Designing a nanobody against a VapC family toxin

The target is a VapC family toxin from a type II toxin-antitoxin system of a Gemmatimonadota bacterium, possibly one domain of the full protein.

Target sequence: MYLLDTGVVFELRRPEPHPSVVRWIIEAPSDQLFLSAATMGEIQAGIENVRDWDPRSATELEVWLEAVIESGAVLPMDAECFREYARIQHRRPRGVSSVAMIAAAARVHQLTVVTRDGQDFRRLGVACVNPFGL

The site combines a largely nonpolar patch, including Leu12, Val22, Ile25, Ile26, Trp64 and Val68, with a more polar loop running from Ala28 to Leu33. The binder is a 118-residue nanobody, numbered sequentially rather than by an antibody scheme.

Starting design: QVQLVESGGGLVQPGGSLRLSCVDSRSIISGNNMNWYRQAPGKERELVAALTKFGLAFYADSVKGRFTISRDNAKNTVYLQMRDLKPEDTAVYYCNLRLDDDPDDNPWGQGTQVTVSS

Folding the sequences together gives this model.
């Protein structure tokens, strides 16, 4: 069971995404693919930046993001996720960390994080796979 | 078991257009990756187009710019719109989805024949 990090989602949206990442996502069984609610927040923040100079593109991105949410694959940050987030963030710099939220969801749901650079997730005790080097 | 039925194939001249349909009797097209494949005589089945559960579409290089994959969740249907057809596009076309790792849980349908000939 896999949880895509935000960087992999952004790669898949590029005009010419990395072929290994495309192959990985196409060949994965659909019922094993998940996204974090933290990734939804990061995407929306990017959409707000786009809205400042290109409102039409921002609207198109929001239509796409709503379809992603309706897919049923976005994992919420429930009470158990936030308890795990607090355990991860103990004695770390204060502030919101999307990496820690993704890691918390991965721990609670026993998921492997799909990421280009797993170093941060491995330091948090989370299993990783790199679709760029497959 | 998923049962996908392909239709919309036929005989068409080079430069012509066809729209293939894939209908799911069990209404599982939404929320799943849906793919189109083709198999020409004497060749292996190849991926033509993929539509991920996240609404992102990907295409084989040989069809980029000519083919468009889409879905209509209300009709439980996935489409492959084919334009500027070439003789090389002659094949049986199949739709399929990836539910899990077991290939026996993702059976192939009969497909629909597309023939591009002068």

All structures and outcomes here are computed, so they are plausible estimates rather than measurements. Each step alters the running best and is compared with it. Substitutions are always in the binder.

Problem: What does Thr52→Asp/Phe58→Thr do to the starting design?

Solution: It brings a large predicted loss. In CDR2, Phe58 had rested against the target's Leu12, Pro17, Val22 and Ile26, while Thr52 grazed Ile25. The variant cannot be placed reliably, but removing a ring and adding a charge both seem ill suited to this oily surface.

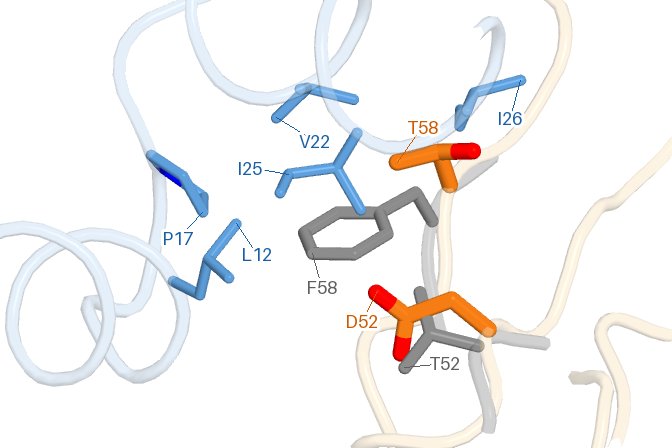
Phe58→Thr and Thr52→Asp near Leu12, Val22, Ile25 and Ile26, with old side chains gray, new ones orange and target residues blue. Here and below, any dashes link polar atoms that lie close in one sampled model; the description keeps to bonds found in a majority of the models.

Problem: How does Phe54→Arg/Phe58→Pro fare?

Solution: It scores far below the start, again without a trustworthy pose. Phe54 had nestled among the target's Leu33, Leu35, Val68 and Ala73, probably a poor home for charged arginine. Proline also removes the aromatic ring at 58, so either change could be responsible.

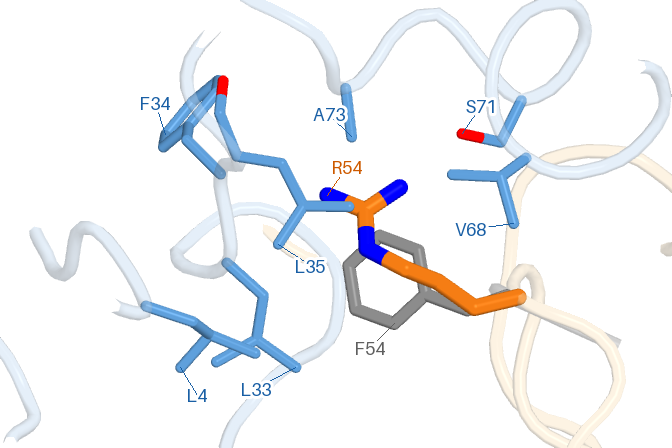
Phe54→Arg, overlaid on the earlier pose, near target Leu33, Leu35, Val68 and Ala73.

Problem: What follows from Asn33→His/Leu99→Ile?

Solution: The pair gives a predicted gain and becomes the running best. In CDR1, His33 keeps asparagine's hydrogen bonds to the target's Ile25 backbone and Ser30, and also leans against Ser30. In CDR3, where Leu99 only skimmed the loop, Ile99 forms backbone-to-backbone hydrogen bonds with target Ser30 and Asp31. Both may help seat the loop.

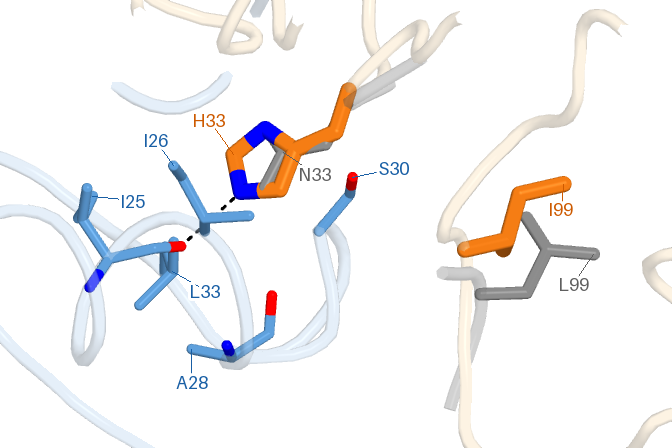
Asn33→His and Leu99→Ile, with target Ile25, Ile26 and Ser30.

Problem: What about Gly31→Thr/Lys53→Met/Phe58→Leu?

Solution: This variant is predicted to bind much more weakly. Lys53 in CDR2 had hydrogen-bonded to the backbone of target Ser30 and Leu33; methionine touches both but lacks the donor group. Leu58 loses target Pro17, and position 31 stays peripheral. The missing bonds are a plausible cause, though not an isolated one.

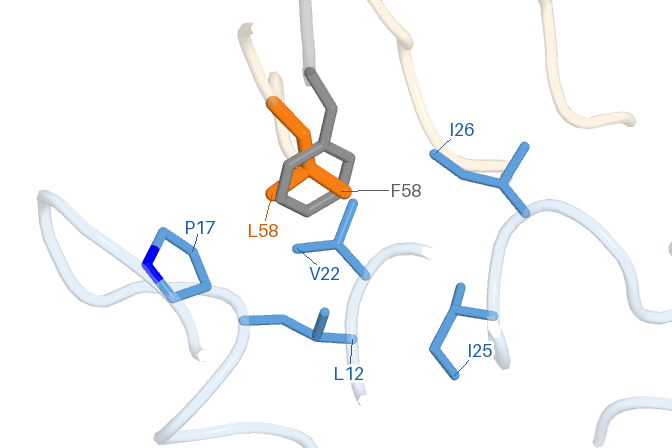
Phe58→Leu beside target Leu12, Pro17, Val22 and Ile26.

Problem: How does Gly31→Lys/Arg98→Gly compare?

Solution: The result is a large predicted loss. Gly98 keeps the backbone bonds to target Ser30 but gives up arginine's hydrogen bond to the Glu27 backbone and its contact with Pro29. Neighbouring Ile99 loses its backbone pairing, perhaps because glycine loosens CDR3. Lys31 hardly reaches the target.

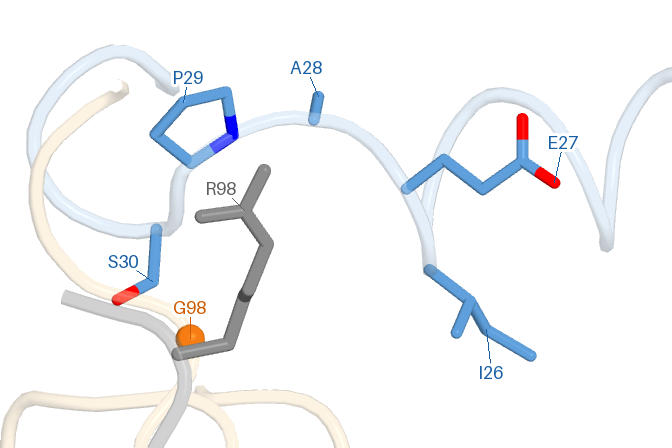
Arg98→Gly beside target Glu27, Pro29 and Ser30.

Problem: What is the effect of Ser30→Asn/Lys53→Ser?

Solution: It scores far below the running best. The binder's position 30 has no lasting contact either way, which points to position 53. Serine seems too short to reach the backbone of target Ser30 and Leu33, and merely brushes Ser71.

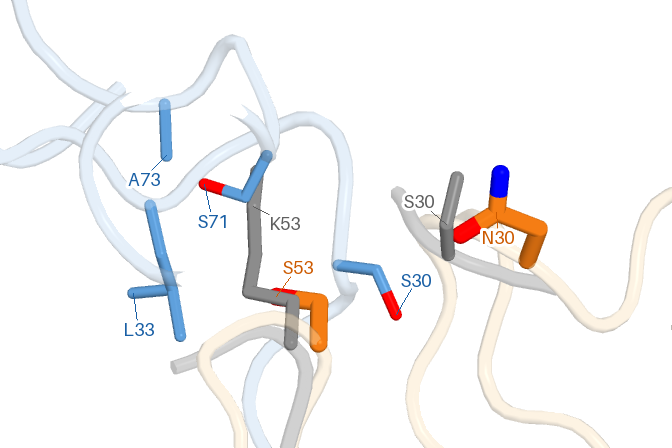
Lys53→Ser and Ser30→Asn, with target Ser30, Leu33 and Ser71.

Problem: Where does Gly31→Glu/Leu56→Gln lead?

Solution: Predicted binding is much weaker. Leu56 in CDR2 had lain against the target's Leu12, Arg13 and Trp64, and polar glutamine retains only Leu12. With Glu31 still on the fringe, lost nonpolar contact is the likelier explanation.

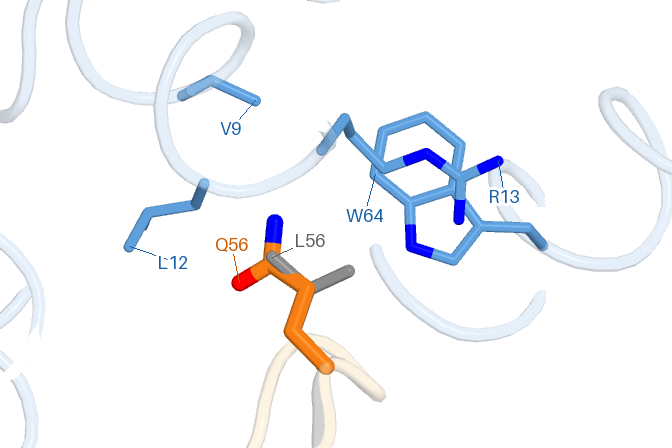
Leu56→Gln beside target Leu12, Arg13 and Trp64.

Problem: What happens with Gly31→Lys/Asp100→Tyr?

Solution: This pair is predicted to bind more tightly and is carried forward. Asp100 in CDR3 had sat near the target's Asp31, and neutral tyrosine presumably relieves that repulsion while making little contact itself. Lys31 remains marginal. Its presence here suggests that Arg98→Gly drove the earlier loss.

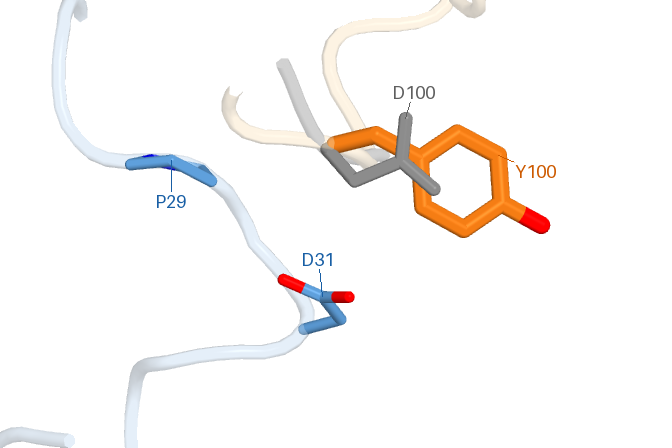
Asp100→Tyr beside target Pro29 and Asp31.

Problem: How does Asn32→Ser/Phe54→His turn out?

Solution: It falls far below the running best, with no dependable pose. Asn32 had hydrogen-bonded to target Ser30, and Phe54 had filled the pocket around Leu4, Leu33, Leu35 and Val68. Histidine's smaller, polar ring may suit that pocket poorly.

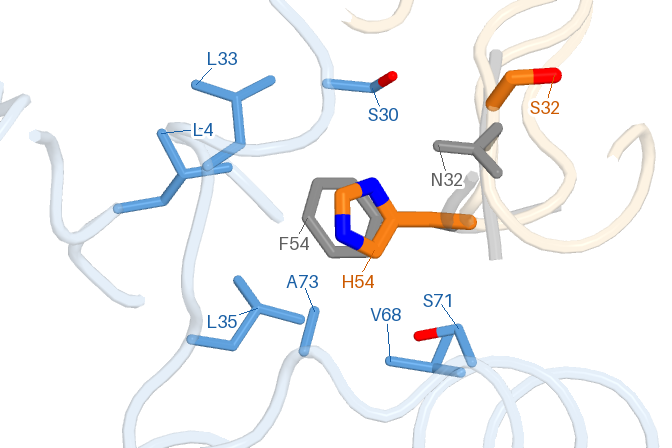
Phe54→His and Asn32→Ser, with target Leu4, Ser30, Leu33, Leu35 and Val68.

Problem: What does Phe54→Leu/Gly55→Leu/Phe58→Met change?

Solution: It produces a large predicted loss. Leu54 keeps its backbone hydrogen bond to target Trp64 but none of the pocket contacts, and Met58 lets go of Leu12 and Pro17. Leu55 gains contact with Trp64, apparently too little to compensate. Being nonpolar does not seem sufficient here.

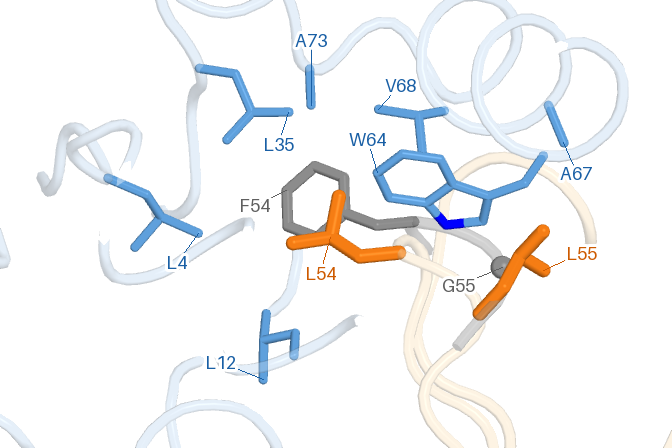
Phe54→Leu and Gly55→Leu, with target Leu4, Leu35, Trp64 and Val68.

Problem: And Thr52→Leu/Lys53→Leu?

Solution: The design is predicted to bind far more weakly. Leu52 meets target Ile25 as threonine did, but Leu53 trades lysine's hydrogen bonds for contact with Ser71. The binder's His33 and Phe54 also lose contacts, suggesting that the disturbance spreads.

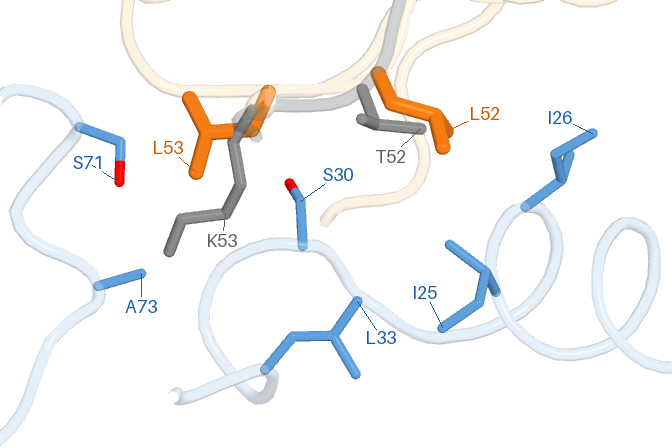
Lys53→Leu and Thr52→Leu, with target Ile25, Ser30, Leu33 and Ser71.

Problem: What comes of Lys31→Leu/Phe58→Tyr/Arg98→Lys?

Solution: Predicted binding is about unchanged, and the running best stays. Tyr58 keeps target Val22 and Ile26 and hydrogen-bonds to the Leu12 backbone, though it loses Pro17. Lys98 lies along Glu27 and Pro29 without arginine's bond to Glu27, and Leu31 meets Ser71. Similar side chains appear tolerated at 58 and 98.

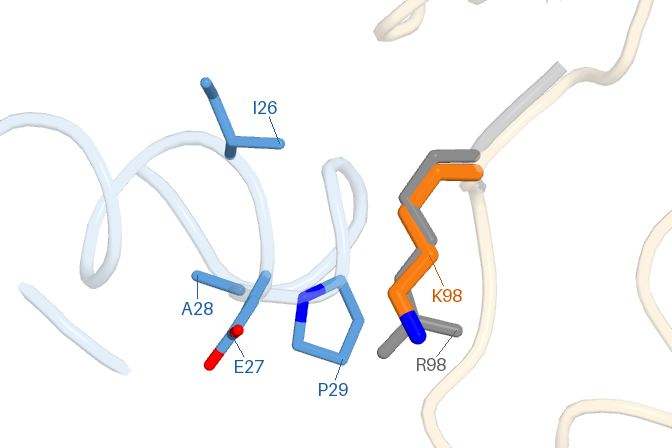
Arg98→Lys beside target Glu27, Ala28 and Pro29.

Problem: How does Ser30→Glu/Phe58→Ile perform?

Solution: It scores well below the running best, by a large margin. Ile58 holds target Val22 and Ile26 but misses Leu12 and Pro17, while Phe54 slips from Val68 and Ala73. Glu30, like the serine before it, only skims target Ser71, so the lost ring is the more visible suspect.

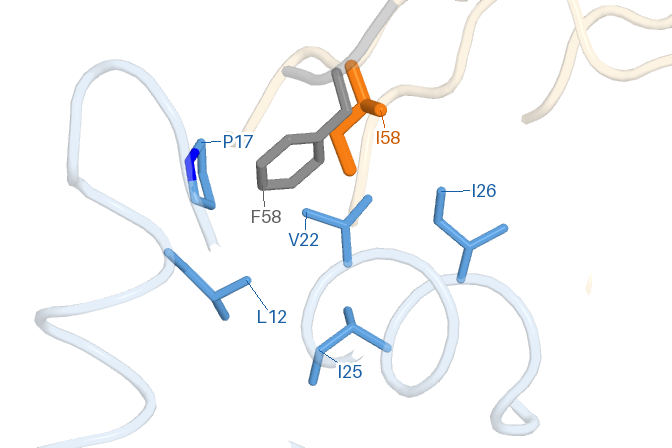
Phe58→Ile beside target Leu12, Pro17, Val22 and Ile26.

Problem: What results from Asn32→His/Gly55→His/Asn106→Asp?

Solution: There is a predicted gain, and all three substitutions are kept. Gly55 had scarcely met target Trp64, whereas His55 lies against both Trp64 and Ala67. His32 preserves the hydrogen bond to target Ser30, and position 106 stays off the interface. The added ring at 55 is an appealing explanation, but it is not tested alone.

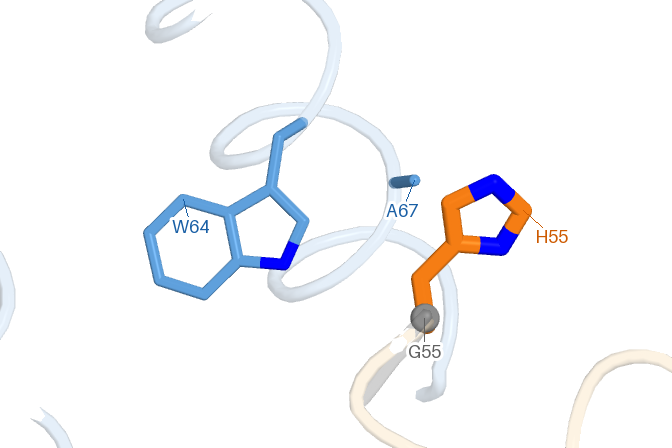
Gly55→His beside target Trp64 and Ala67.

Problem: What does Ala57→Ile/Phe58→Ser do?

Solution: It gives a predicted loss. Ser58 only brushes target Val22 and Ile26, the binder's Leu47 loses Ile26, and position 57 makes no lasting contact either way. The contacts do not explain why this loss is milder than those of variants with larger replacements at 58.

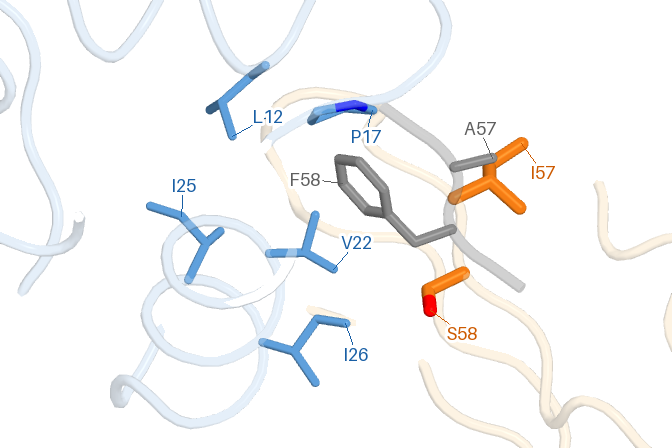
Phe58→Ser and Ala57→Ile, with target Leu12, Val22 and Ile26.

Problem: How does Arg98→Ser/Tyr100→His/Asp101→Asn fare?

Solution: Much weaker binding is predicted. Ser98 gives up target Glu27, Ala28 and Pro29 and part of the bonding to Ser30. His100 gains a hydrogen bond to target Asp31, and Asn101 bonds to the Glu27 backbone where aspartate bonded to Gln32. These new links apparently cannot replace a long side chain at 98.

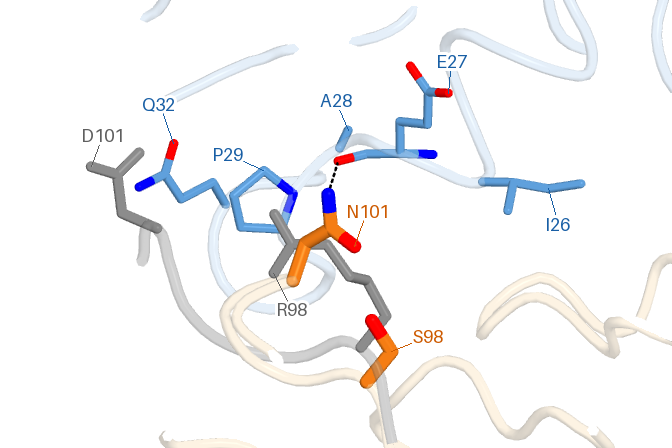
Arg98→Ser and Asp101→Asn, with target Glu27, Pro29 and Gln32.

Problem: What about Lys31→Ser/Leu56→Ala/Phe58→Tyr?

Solution: The predicted loss is large. Ala56 leaves target Arg13 and Trp64 and hardly reaches Leu12, which Tyr58 also misses this time. Ser31 is peripheral. Since tyrosine at 58 was tolerated before, shortening Leu56 is the probable cause.

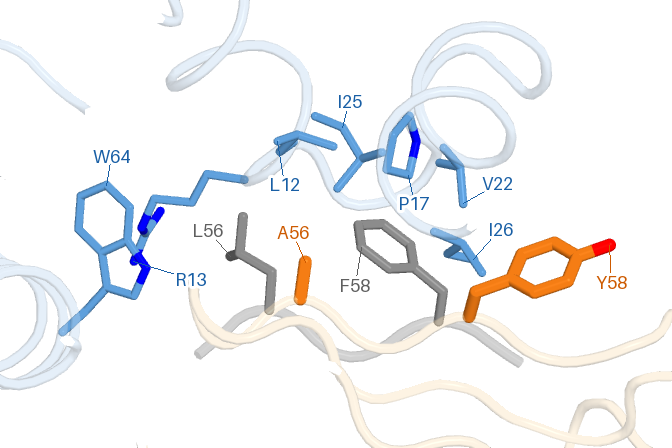
Phe58→Tyr and Leu56→Ala, with target Leu12, Arg13, Val22, Ile26 and Trp64.

Problem: What is the effect of His33→Gln/Lys53→Asp?

Solution: The variant scores far below the running best. Gln33 bonds to the backbone of target Ile26 instead of Ile25. Asp53 bonds to target Ser30 but loses lysine's links to the Ser30 and Leu33 backbone, as expected if these need a donor. Either substitution may contribute.

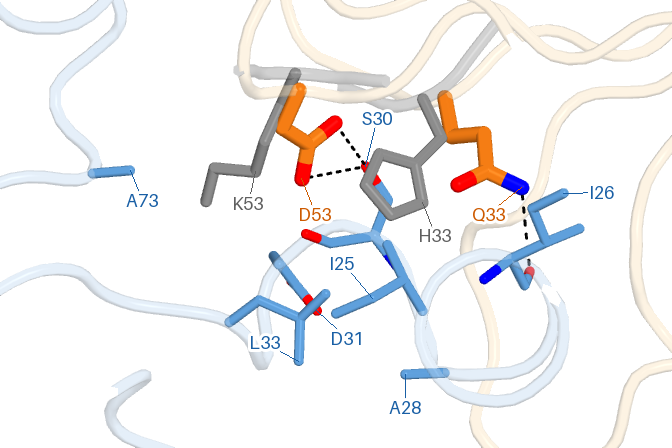
His33→Gln and Lys53→Asp, with target Ile25, Ile26, Ser30 and Leu33.

The best design overall carries Gly31→Lys/Asn32→His/Asn33→His/Gly55→His/Leu99→Ile/Asp100→Tyr/Asn106→Asp. It is predicted to bind far more tightly than the start, with a confidently modelled interface.

Final design: QVQLVESGGGLVQPGGSLRLSCVDSRSIISKHHMNWYRQAPGKERELVAALTKFHLAFYADSVKGRFTISRDNAKNTVYLQMRDLKPEDTAVYYCNLRIYDDPDDDPWGQGTQVTVSS

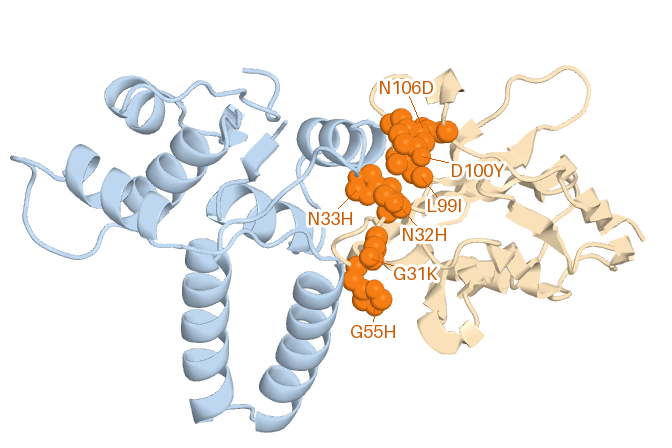
The final complex, with the target pale blue, the binder pale orange and side chains that differ from the start as orange spheres.

For this target, the predictions favor a nonpolar CDR2 face: phenylalanine at 54 in the pocket around target Leu33, Leu35 and Val68, leucine at 56 against Leu12 and Trp64, and phenylalanine or perhaps tyrosine at 58 over Val22 and Ile26. Histidine at 55 extends this face, and Leu47 and Ala50 also cover target Ile26.

Along the target's loop, they favor lysine at 53 to bond to the backbone, a long basic side chain at 98, histidines at 32 and 33, and isoleucine at 99. They disfavor an acid at 100 near target Asp31, short side chains at 98, small or polar ones at 56, nonaromatic ones at 58, and every tested replacement of Lys53 or Phe54. Because substitutions always came in groups, these single-position preferences remain inferences.